A glutamine on one of the target's helices sat in the middle of this site, with the starting nanobody's CDR1 and CDR2 both hydrogen-bonded to it. The target was a PIN-family toxin from a Nitrospirota toxin-antitoxin system.

Target sequence: MKVVIDCNIFISAGLNRGTCRDLIYELIEHHTVYFSPEIIEEYTVVINRPKFQKVPAFNLILQDLGTVAIIVKPVQLSFKLADPNDETYLATALTAKANVIITGNKKHFPLDEYEGVKILSPREFLDLL

Starting nanobody: EVQLVESGGGQVETGGSLRLSCQASGSTLSNYLAAWFRQRPGKEREFVATINSAFGTITYGSSVKGRFTISRDNAKSTVYLQMNSLKPEDTAVYYCYAGRYRLESWGQGTQVTVSS

This is the structural model for those sequences.
């Protein structure tokens, strides 16, 4: 599948071995992951937070994502969401013609689907496989 | 497997500068996280700086941010650490690191000594 990953999934994967880490390595091996420059910047800001600098897994996971990631320049949305950061993910996914945005915060997206892009939790995505 | 050799260590006065180099062989660094760690006398090995081969993302430890700069030259399979405004507490053995999922390599280390 063609996917965009919410930064909160990356944060969870960096903190603990678990579903989010397994998901990211499933994506690296078997799927297509899309980023935009704005999403890369958000990930970079997060891994530079003082509370995360003691967790080396963040840098290794980001390195491995970066070996397979495709970078797109998003087209501006014709509508707004409550959080401008969520607009960035949606704009990236629509521009890439992705199948899914994977997020731990589905409630930030009032619809379950936007122009063919589904909003799924990590568990919901893994259940499709 | 990648093999790593550090160079450029030595003795320097407080406020001085040094440039460390890490030469990789056996493989290119293009798919590896490159990093520097250090071990101060009587302390555990600690993170200094990382550079991601994709995205160009760079991370520094809080004690070196603003003073140290990590860089890489993929054509030469080399990672650098430019160390400026050196302090006595920067005295350590500096280790080059290259890593990816389930695969990591360490250099043998190079000594940096910062005198008062």
């Amino acid at each position: 599948m063609k996917v965009v990953i919410d930064c909160n999934i990356f944060i969870s994967a960096g903190l603990n071995r678990g579903t989010c880490r397994d998901l990211i390595y499933e994506l690296i091996e078997h799927h297509t992951v899309y980023f935009s420059p704005e999403i890369i910047e958000e990930y970079t800001v997060v891994i530079n937070r003082p509370k995360f600098q003691k967790v080396p897994a963040f840098n290794l996971i980001l390195q491995d994502l970066g070996t397979v990631a495709i970078i797109v320049k998003p087209v501006q949305l014709s509508f707004k969401l409550a959080d401008p950061n969520d607009e960035t993910y949606l704009a990236t996914a629509l521009t890439a013609k992705a199948n899914v945005i994977i997020t731990g915060n589905k409630k930030h997206f009032p619809l379950d689907e936007y122009e063919g892009v589904k909003i799924l939790s990590p568990r919901e995505f893994l259940d499709l496989l | 497997e990648v093999q790593l050799v550090e160079s450029g260590g030595g003795q320097v006065e407080t406020g001085g500068s040094l440039r460390l180099s890490c030469q990789a062989s056996g493989s290119t660094l293009s798919n590896y996280l490159a990093a520097w760690f250090r071990q101060r006398p009587g302390k555990e090995r600690e993170f200094v700086a990382t550079i991601n081969s994709a995205f160009g993302t760079i991370t520094y430890g809080s004690s070196v941010k603003g003073r140290f700069t990590i860089s890489r030259d993929n054509a030469k399979s080399t990672v650098y650490l430019q160390m400026n405004s050196l302090k006595p507490e920067d005295t350590a053995v500096y280790y080059c690191y290259a890593g990816r999922y389930r695969l990591e390599s360490w250099g043998q280390g190079t000594q940096v000594t910062v005198s008062s």

Numbering runs sequentially along each chain, with no antibody scheme. Every structure and outcome here was predicted by a model, so treat them as plausible but untested.

That glutamine was Q63, bonded to the binder's N31 and S53. Nearby, binder F55 lay against a mostly hydrophobic patch of target F35, I40, L62, G66, A69 and I71, while Y101 in CDR3 rested on target Y25.

Step 1 combined S30→R, S53→N, F55→L and Y101→L. Summary for these swaps: a predicted setback. The model could not place the variant reliably. Originally, S30 had only grazed target Q63, but S53, F55 and Y101 all made real contacts. Two aromatic rings and a hydrogen-bonding serine changed together, so no single swap could be blamed.

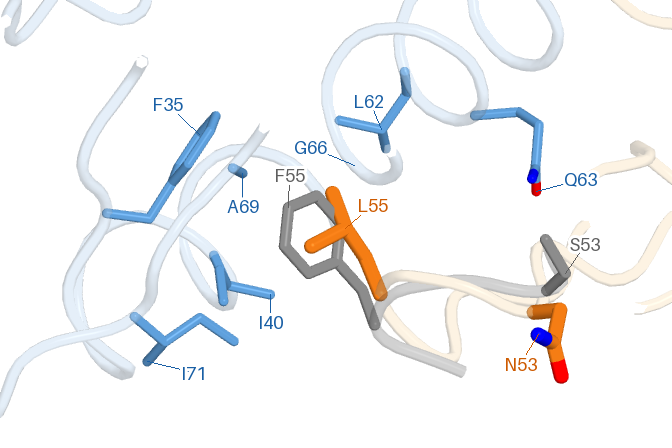
F55→L and S53→N by target F35, I40, L62 and Q63, with old side chains gray, new ones orange and target residues blue. Each close-up shows one of several predicted models, with close polar atoms joined by dashes; only those that persist from model to model count as bonds in the text.

Step 2 paired T57→I with R100→Y. Put simply, the pair was predicted to make this binder stick more tightly. In CDR2, I57 kept threonine's contact with target T44 but lost L62, while position 100 in CDR3 only skimmed L60 and D64 either way.

Elsewhere, binder T59 moved its hydrogen bond from target N59 to N48, and Y60 lost its backbone bond to Q53. Binder Y97 gained contact with target P56, and R102 with Y25. The benefit may have come from this resettling. Both swaps entered the running best.

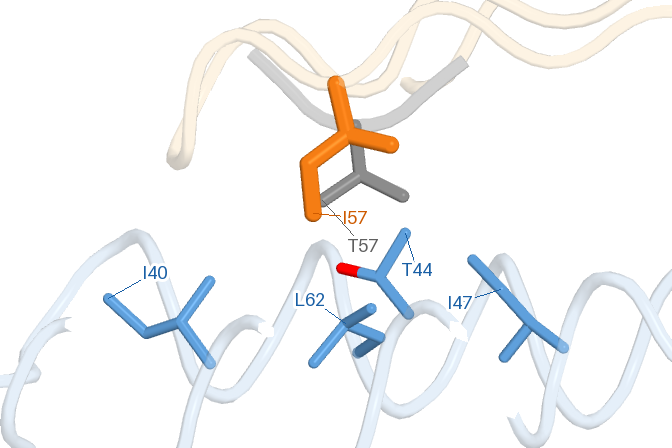
T57→I beside target I40, T44, I47 and L62.

Step 3 tried Y97→V and Y101→T in CDR3. Re: these swaps, predicted binding was much looser, and no dependable pose emerged. Y97 had covered target P56. Y101 had touched Y25 and hydrogen-bonded to E29, with its backbone bonded to D64. Short, branched side chains probably could not span those distances, though the two losses were not separated.

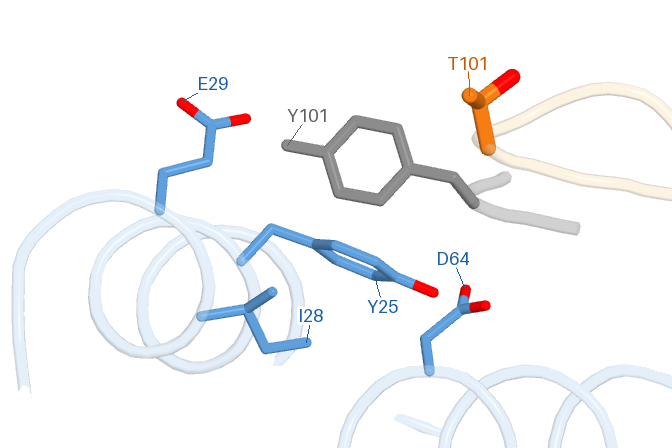
Y101→T laid onto the earlier design's pose, near target Y25, I28, E29 and D64.

Step 4 was N52→T in CDR2. Summary for N52→T: a large predicted setback. Threonine touched target Q63 just as asparagine had, and binder T59 lost its hydrogen bond to N48. That hardly explained so big a drop. Branching close to the backbone may have suited the loop poorly.

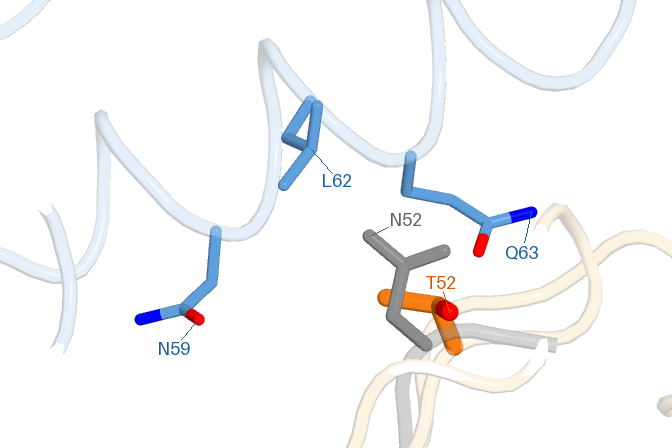
N52→T next to target N59, L62 and Q63.

Step 5 was L33→N in CDR1. Put simply, it was expected to make the binder stick far less tightly, and the model found no convincing placement. Leucine had nestled against target N59, L60 and Q63. Asparagine is similar in size but polar, and burying an amide without good partners is costly, so this spot probably needed a hydrophobic side chain.

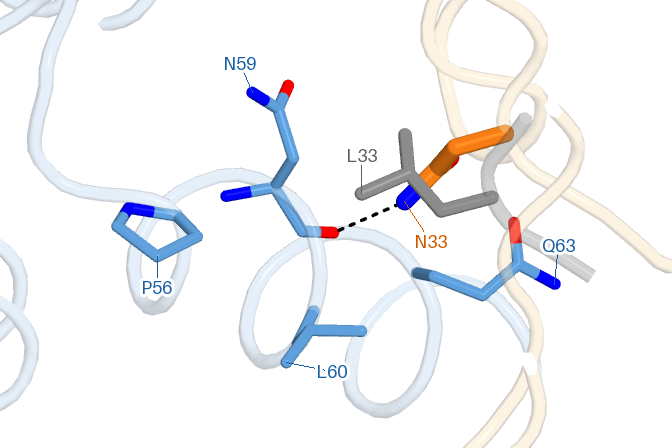
L33→N facing target P56, N59, L60 and Q63.

Step 6 was N52→L. Re: N52→L on this binder, the model predicted tighter binding. Where asparagine had touched only target Q63, leucine also reached N59 and L62. Binder A54 gained a backbone hydrogen bond to Q63, although framework F37 lost touch with P56. Leucine likely fitted the nonpolar parts of this helix face better, and it joined the running best.

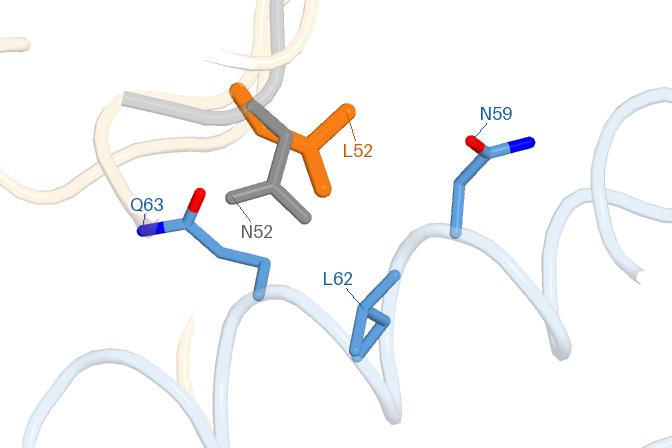
N52→L against target N59, L62 and Q63.

Step 7 brought together L52→Y, S53→T, A54→V and Y101→V. Summary for the set: a major predicted setback, with no trustworthy pose. Binder residues 52 to 54 had fitted closely around target Q63, so larger side chains may have crowded it. Valine at 101 also could not offer tyrosine's hydrogen bond to E29. The causes stayed entangled.

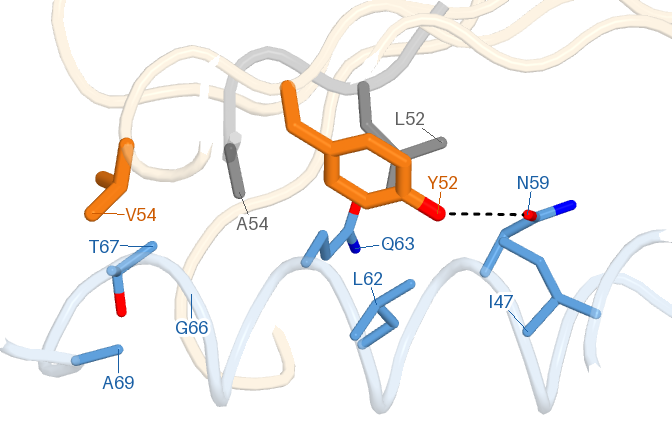
L52→Y and A54→V near target N59, L62, Q63 and G66.

Step 8 took S53→T alone. Put simply, the binder was predicted to stick about as before. Threonine retained a hydroxyl and reproduced serine's backbone and side-chain hydrogen bonds to target Q63. That made it an unlikely sole culprit in step 7, but the running best kept serine.

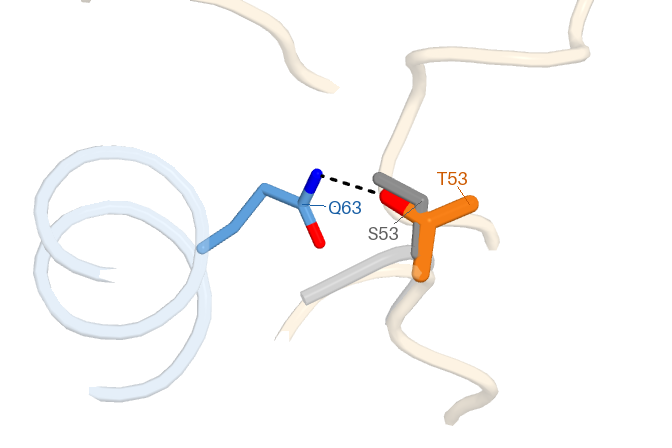
S53→T beside target Q63.

Step 9 took F55→L alone. Re: F55→L, modelled binding was much like that of the running best. Leucine held on to target I40, L62 and G66 but no longer reached F35, A69 or I71, while binder A54 picked up T67. Covering part of the patch apparently sufficed here. F55 stayed.

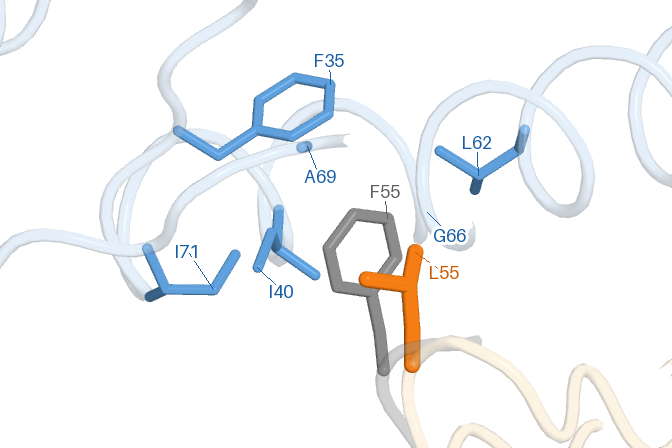
F55→L at the patch of target F35, I40, L62, G66, A69 and I71.

Step 10 was L33→F. Summary for L33→F: a neutral change in the prediction. The ring met target N59, L60 and Q63, as leucine had, and was not adopted. Read alongside L33→N, this suggested that nonpolar character mattered more here than exact shape.

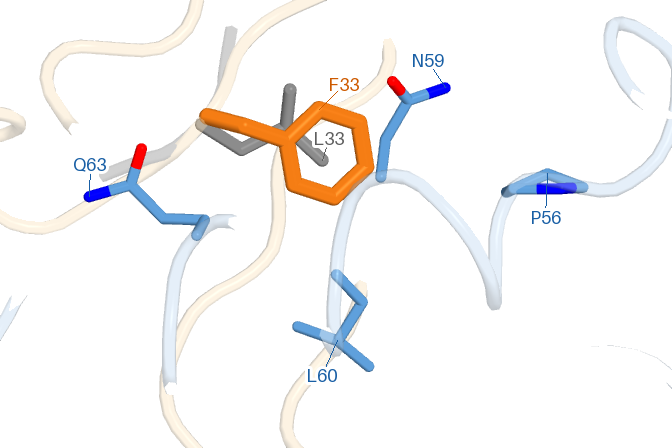
L33→F alongside target P56, N59, L60 and Q63.

Step 11 combined the reversions L52→N, I57→T and Y100→R with Y101→R. Put simply, the model expected this binder to stick less tightly. N52 gave up target N59 and L62, T57 merely brushed T44, and position 100 stayed peripheral. R101 kept I28 and the backbone bond to D64 but lost E29.

Binder A54 also came away from target Q63, and R102 lost its backbone bond to D64, though F37 regained P56. Undoing earlier gains plausibly explained the decline, leaving the effect of R101 unclear.

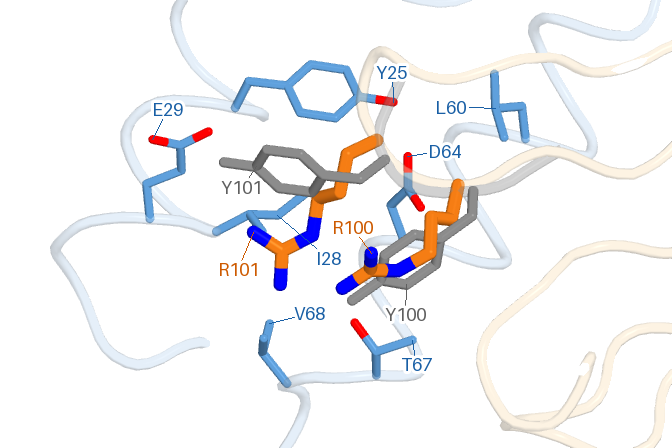
Y101→R and Y100→R near target Y25, I28, E29, L60 and D64.

Step 12 isolated Y101→R. Re: this swap, computed binding was tighter. Arginine gave up the hydrogen bond to target E29 but lay along Y25, I28 and D64, keeping the backbone bond to D64. Binder N31 gained T67 and F37 gained P56, while R102 lost its backbone bond to D64.

A long, positive side chain may have suited this partly acidic surface, although R101 showed no salt bridge. It went into the running best, and its benefit pointed to the reversions as the trouble in step 11.

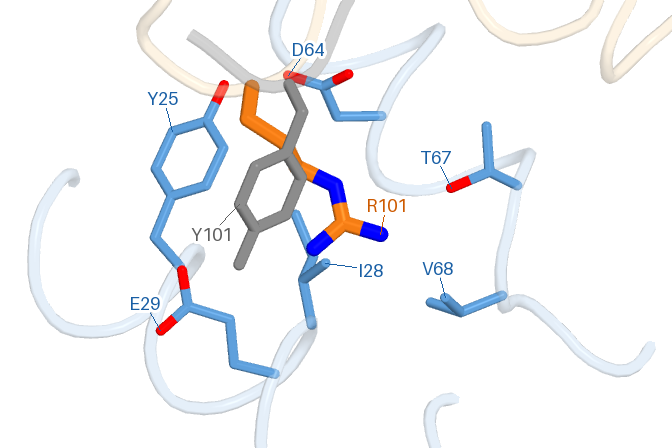
Y101→R among target Y25, I28, E29 and D64.

Step 13 tried L52→Y, S53→Y, R101→S and R102→S. Summary for this group: a severe predicted setback, with the binder's position left uncertain. Serines could hardly replace R101's reach or R102's salt bridge to target D22, and the tyrosines added bulk beside Q63. L52→Y had now appeared in two poor variants, but never alone.

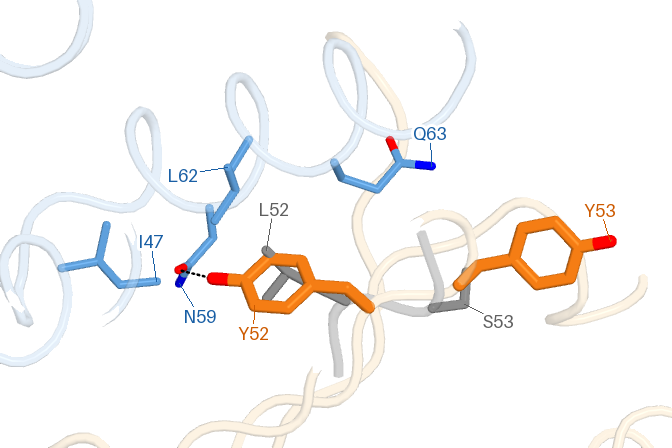
L52→Y and S53→Y by target I47, N59, L62 and Q63.

Step 14 paired F55→L with G99→K. Put simply, predicted binding became far weaker, and the model settled on no credible pose. Leucine at 55 had been tolerated before R101 arrived, so suspicion fell on the lysine. G99 in CDR3 had only just reached target L60, and a side chain there may have clashed or distorted the loop. G99→K was not tested separately.

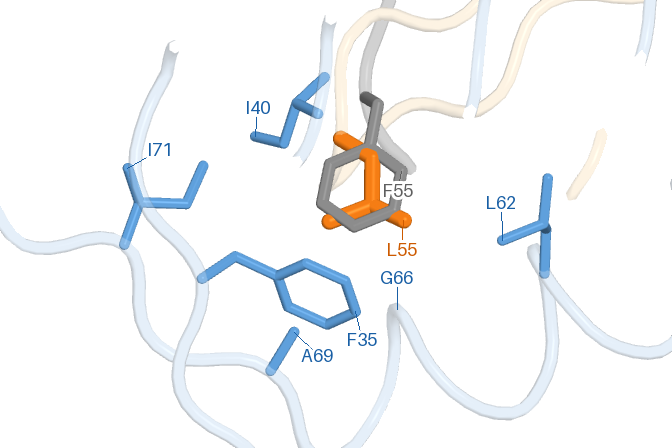
F55→L by target F35, I40, L62, G66, A69 and I71.

Step 15 was S53→F. Re: S53→F on this binder, the prediction roughly matched the running best. By then S53 held target Q63 only through its backbone, and phenylalanine preserved that bond. The backbone seemed to matter more than the side chain here. The swap was not kept.

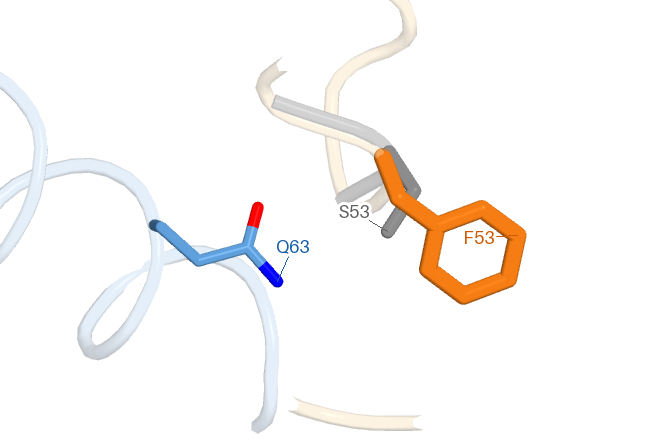
S53→F next to target Q63.

Step 16 combined L33→V, S53→T, R102→Y and L103→S. Summary for these swaps: a predicted improvement. V33 retained target N59, L60 and Q63, and T53 added a side-chain hydrogen bond to Q63 alongside the backbone one. Y102 traded the salt bridge with D22 for contact with Y25 and a hydrogen bond to E29, much as Y101 had once made. Position 103 had no persistent target contact either way. All four were kept, with no way to divide the credit.

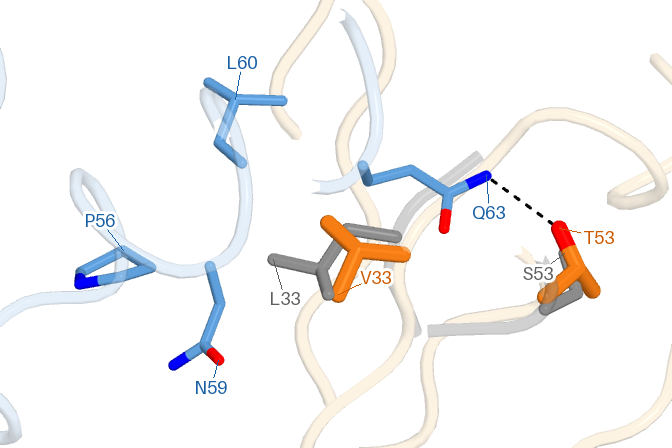
L33→V and S53→T near target P56, N59, L60 and Q63.

That variant was the overall best, with a confidently modelled interface and far better predicted binding than the start. It carried L33→V, N52→L, S53→T, T57→I, R100→Y, Y101→R, R102→Y and L103→S.

Final sequence: EVQLVESGGGQVETGGSLRLSCQASGSTLSNYVAAWFRQRPGKEREFVATILTAFGIITYGSSVKGRFTISRDNAKSTVYLQMNSLKPEDTAVYYCYAGYRYSESWGQGTQVTVSS

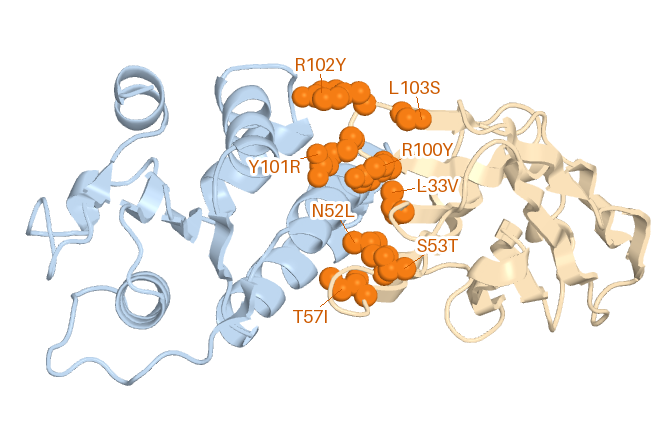
The final complex, with the target pale blue, the binder pale orange and side chains changed from the start as orange spheres.

For this target, the predictions favored a close fit around Q63, with backbone hydrogen bonds from binder positions 31, 53 and 54 and nonpolar packing on either side. Position 33 accepted leucine or phenylalanine, and valine in combination, while 52 did best as leucine. Position 53 was permissive. At 55, phenylalanine or leucine covered the hydrophobic patch around target I40 and L62. Binder I57 and T59 extended the interface to T44 and N48, and aromatic F37, Y97 and W106 surrounded P56.

In CDR3, the model favored long side chains facing target Y25, I28, E29 and D64: arginine at 101 and, within a combined change, tyrosine at 102. The clearest things to avoid were asparagine at 33 and threonine at 52. On weaker evidence from mixed swaps, the predictions also argued against tyrosine at 52, lysine in place of G99, and shorter side chains at 97 and 101.